User: The target is small ribosomal subunit protein bS6 from Candidatus Caldatribacterium: MQEYELGVVIRPTLTEDGVQSVVEKLKNTIVDQGGVVNAVDFWGKRRLAYPIEKQREGYYVFLRFAISPRNVAEVSRVVRYTEDILRHILVKEEKARSKEKPQAPEEAEVQALTGERETDVPTQSE

The starting binder is a nanobody: QVQLQESGGGLVQAGGSLRLSCAASGSIAGFRQLTWYRQAPGKQREWVATMNSLGATYYASSVEGRFTLSRDNAKNTVYLQMNSLKPEDTAVYYCNLWRSNRDYWGQGTQVTVSS

Where is the site?

Advisor: It spans the target's helical E24, K27, N28, V31 and D32, strand residues V36 to A39, and loop residues M1 and G35. The starting nanobody has no reliable pose. Numbering is sequential along each chain, not an antibody scheme. All structures and effects here come from prediction and may not reflect real binding.

User: How would you categorise the binder swap W98D, in CDR3?

Advisor: As affinity-reducing, by prediction. Neither version docks convincingly, so contacts cannot say why, though a small acid offers far less nonpolar surface than tryptophan. The start remains the running best.

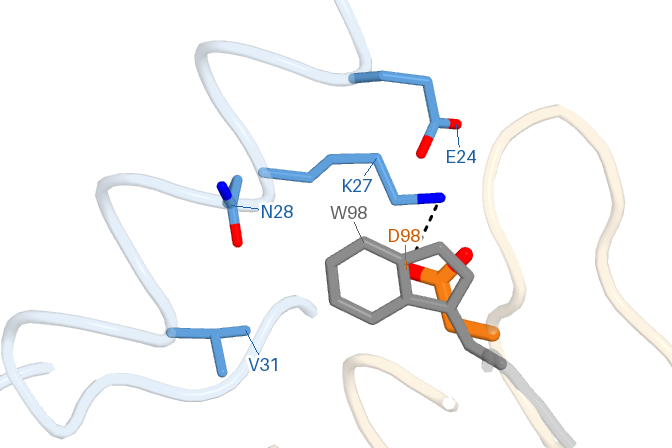
W98D near target E24, K27, N28 and V31, with the old side chain gray, the new one orange and target residues blue. Here and below, any dashes link polar atoms that lie close in one sampled model; some don't hold up in repeat predictions, and the text doesn't count them.

User: How does Y58F, in CDR2, alter recognition of the target?

Advisor: Predicted recognition is about unchanged. Removing the ring's hydroxyl leaves the pose unsettled, and the swap is not kept.

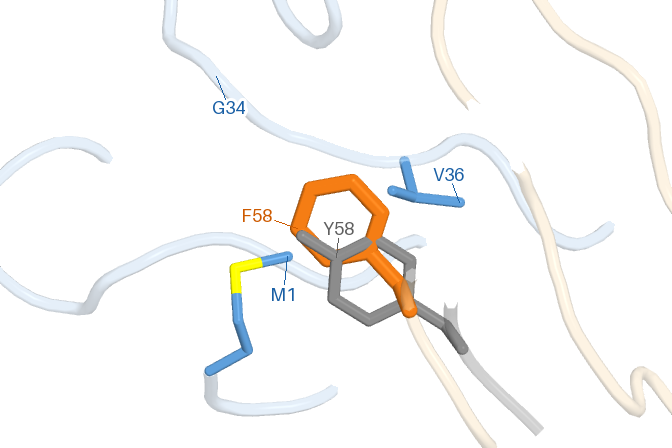
Y58F with target M1, G34 and V36.

User: Is T50L, in CDR2, favourable for binding?

Advisor: No, it is predicted to be unfavourable and is dropped. Leucine is larger and more hydrophobic than threonine, but there is no dependable pose to explain the loss.

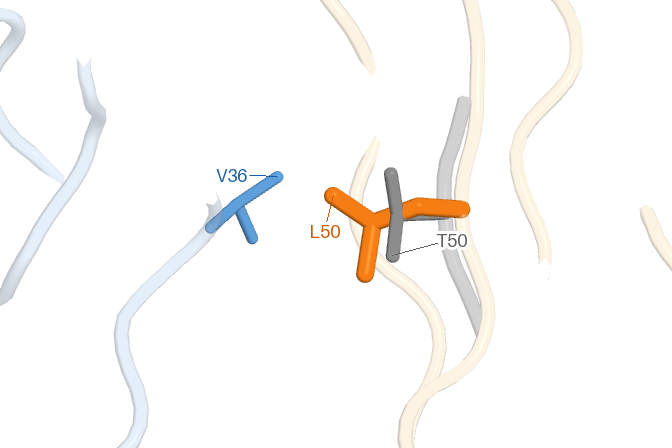
T50L, superimposed, with target V36.

User: Does binding go down with R32Y+W98L+R99V, across CDR1 and CDR3?

Advisor: Yes, predicted binding falls. Two positive charges and a large ring go at once, and the pose stays uncertain, so no single swap takes the blame. The start stands.

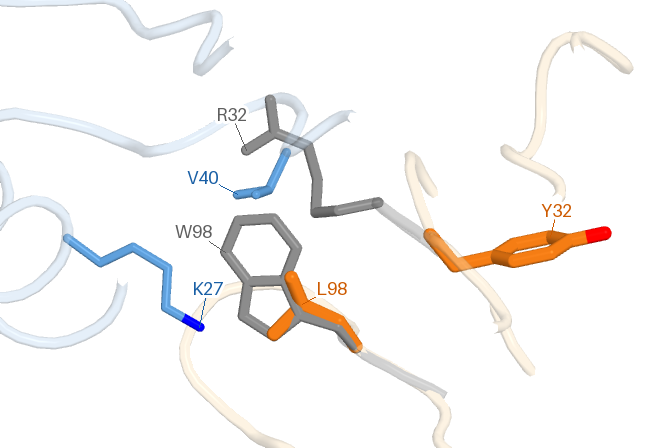
W98L and R32Y, superimposed, with target K27 and V40.

User: Which category fits N52Q+Y58F, both in CDR2?

Advisor: Strongly affinity-enhancing, in the prediction. A credible pose appears: binder Q52 hydrogen-bonds to the backbone of target G35, while F58 rests against target M1 and V36. Since Y58F alone changed little, glutamine's extra reach probably matters, though it may need the phenylalanine alongside. This mutant becomes the running best.

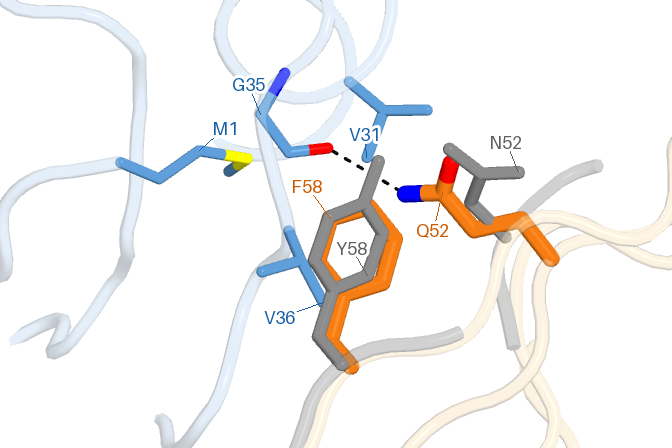
Y58F and N52Q, superimposed, with target M1, V31, G35 and V36.

User: What does Q33F+Q52I, in CDR1 and CDR2, do to recognition?

Advisor: Predicted recognition worsens sharply, and the pose becomes unreliable. Binder Q33 lay against target V37 and hydrogen-bonded to its backbone, while Q52 bonded to target G35. Neither new side chain can hydrogen-bond, a likely cause, although their shares are unknown. Both glutamines stay.

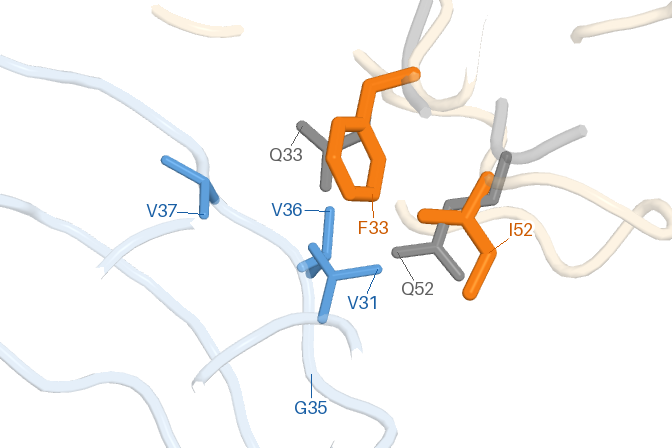
Q33F and Q52I, superimposed, with target V31, G35, V36 and V37.

User: Is N101G, in CDR3, a favourable change?

Advisor: Yes, it is predicted to be favourable. Binder N101 leaned on target E24, whereas G101 hydrogen-bonds to it through its backbone. The pose shifts, bringing binder W98 against E24 and ending the close approach of binder D103 to that like charge. Glycine plausibly gives the loop room to settle, and it joins the running best.

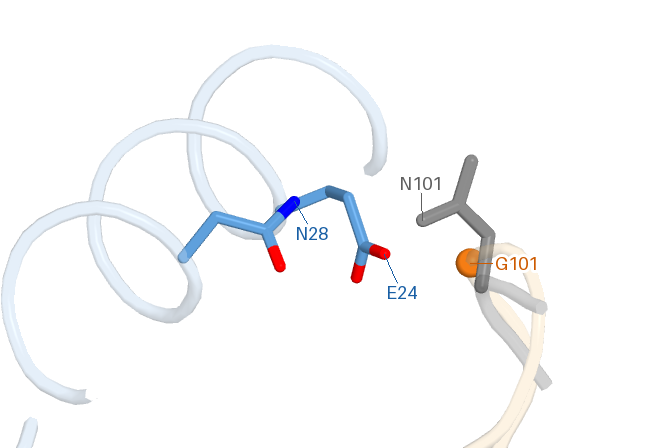
N101G with target E24 and N28.

User: With Q33E+F58Q+S100N, one swap in each CDR, does binding drop?

Advisor: Yes, predicted binding drops steeply, with no trustworthy pose left. Binder Q33 loses the amide that bonded to target V37, and the ring against target M1 and V36 becomes a polar chain. S100 only grazed target E24. The first two swaps look the likelier culprits, but neither is isolated. None is kept.

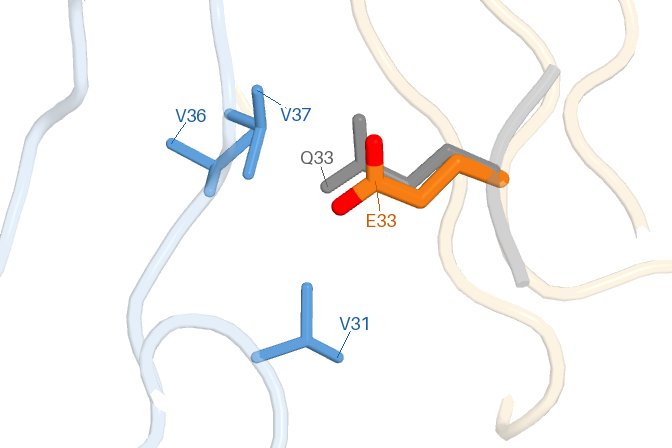
Q33E, superimposed, with target V31, V36 and V37.

User: How would you classify Q33N+F58Y?

Advisor: As strongly affinity-reducing, by prediction, with no secure pose. Asparagine may be too short to reach the backbone of target V37, and tyrosine adds a hydroxyl by the nonpolar target M1 and V36. Either could be responsible, and both are discarded.

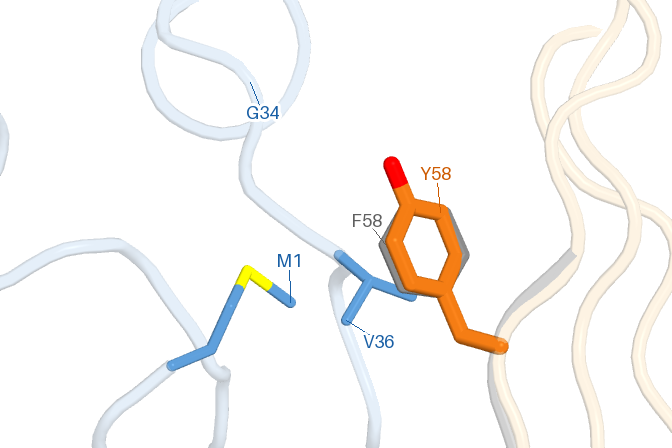
F58Y, superimposed, with target M1, G34 and V36.

User: How does F58L alone affect recognition?

Advisor: Modelled recognition becomes much worse, and the docking turns uncertain. Leucine is still hydrophobic, so target M1 and V36 seem to need more than that, perhaps the broad, flat face of a ring. F58 stays.

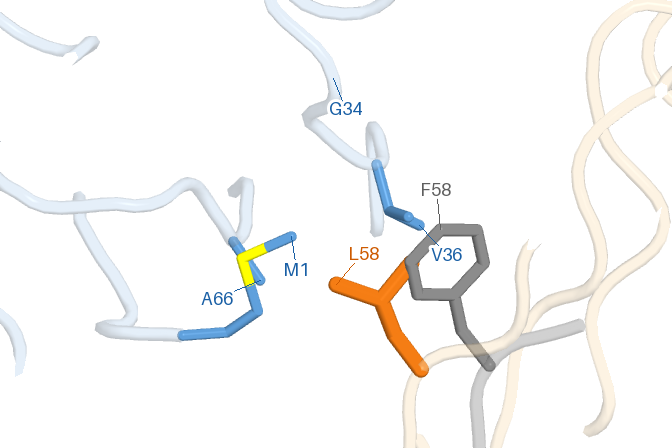
F58L with target M1, G34, V36 and A66.

User: Is S100R, in CDR3, favourable?

Advisor: Yes, the prediction favours it, and it enters the running best. Binder S100 just brushed target E24, and R100 makes no lasting target contact. Longer-range attraction to that glutamate is conceivable, but the contacts do not explain the gain.

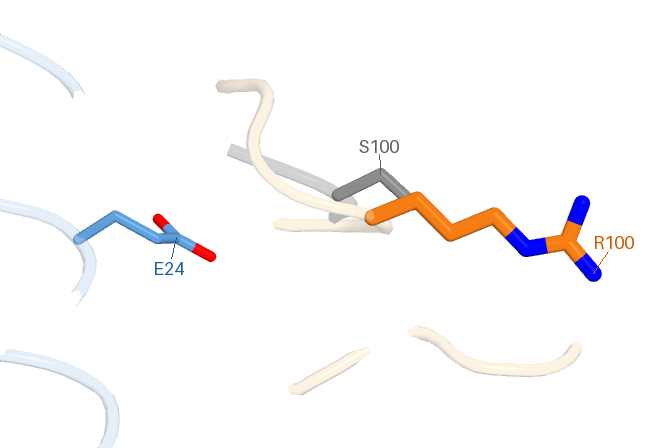
S100R with target E24.

User: Does S53Y+R102K, in CDR2 and CDR3, lower binding?

Advisor: Yes, predicted binding falls heavily, and the pose is no longer dependable. Neither original residue consistently touched the target. The bulky tyrosine might crowd the interface, but that is a guess with two swaps involved. The running best holds.

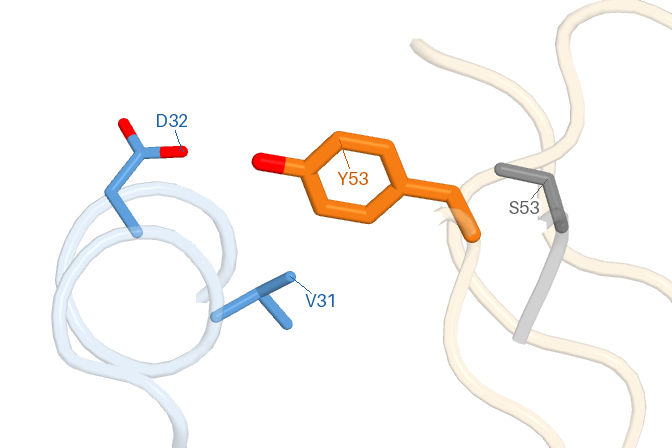
S53Y with target V31 and D32.

User: Where does A29E+A56N+R99L fall, with one swap in each CDR?

Advisor: It is predicted to be affinity-enhancing and becomes the running best. The pose shifts, yet none of these binder positions holds a target contact before or after. The effect may be indirect, through loop shape or charge, and no one swap can be credited.

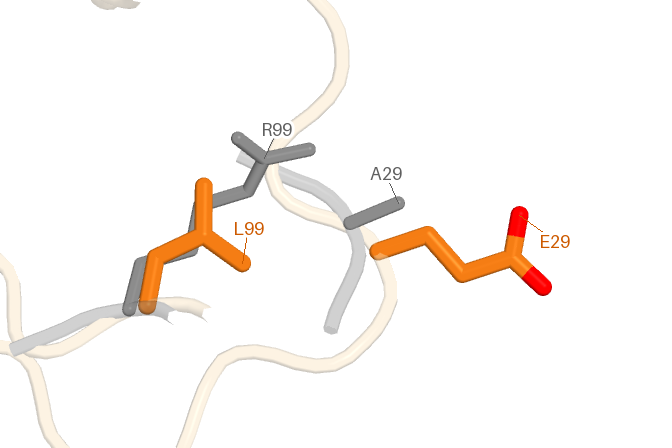
A29E and R99L, with no target residue close enough to draw.

User: How does recognition change with F58M?

Advisor: It is predicted to worsen greatly. The pose moves, and methionine still touches target M1 and V36 while also reaching target A66. A wider reach need not mean a better fit: like leucine, this flexible chain seems a poor substitute for the rigid ring. F58 is retained.

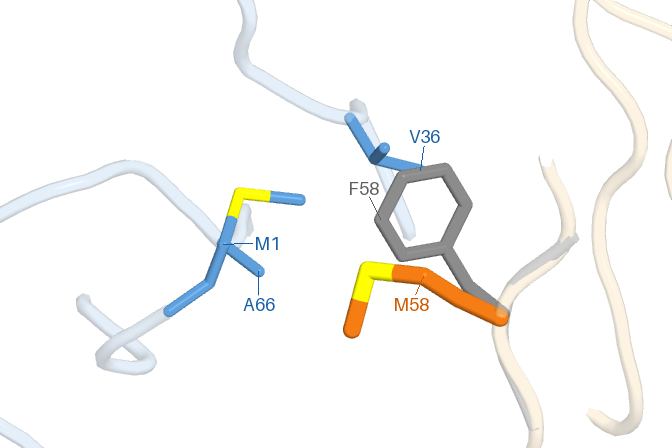
F58M, superimposed, with target M1, V36 and A66.

User: Is R32L+Q52I, in CDR1 and CDR2, favourable?

Advisor: No, it is predicted to be highly unfavourable, leaving no convincing pose. Binder R32 formed a salt bridge with target D32, hydrogen-bonded to target N28 and lay against target V31. Leucine cannot supply those polar links, nor isoleucine the bond to target G35. The swaps' separate costs are unknown, and neither is kept.

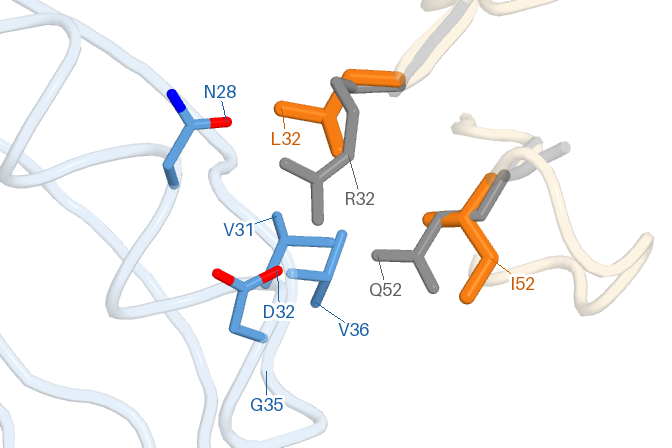
R32L and Q52I, superimposed, with target N28, V31, D32, G35 and V36.

User: Which design is best overall?

Advisor: The one carrying A29E+N52Q+A56N+Y58F+R99L+S100R+N101G, predicted to be far better than the start, with a confident interface: QVQLQESGGGLVQAGGSLRLSCAASGSIEGFRQLTWYRQAPGKQREWVATMQSLGNTFYASSVEGRFTLSRDNAKNTVYLQMNSLKPEDTAVYYCNLWLRGRDYWGQGTQVTVSS

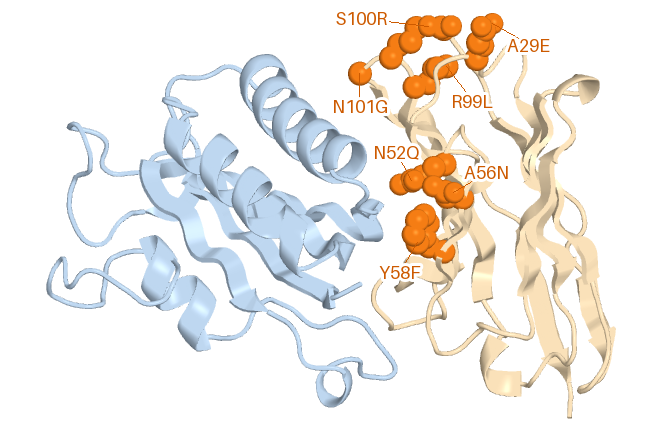
The final complex, with the target pale blue, the binder pale orange and side chains changed from the start as orange spheres.

User: What does this target want from a binder?

Advisor: Along the target's strand, the predictions favour side chains that hydrogen-bond to backbone: binder Q52 to G35, Q33 to V37 and framework Y37 to N38. Binder W47 adds packing against target N38, and T50 against V36. Target M1 and V36 prefer phenylalanine at binder position 58.

On the helix, they favour binder R32 pairing with target D32, and binder D103 with target K27. The large ring of binder W98 covers target E24, K27, N28 and V31, and both W98 and the G101 backbone hydrogen-bond to E24.

They disfavour leucine or methionine at binder position 58 and, on evidence from combined swaps only, replacing Q33, Q52 or R32, all of which make hydrogen bonds that a hydrophobic side chain cannot.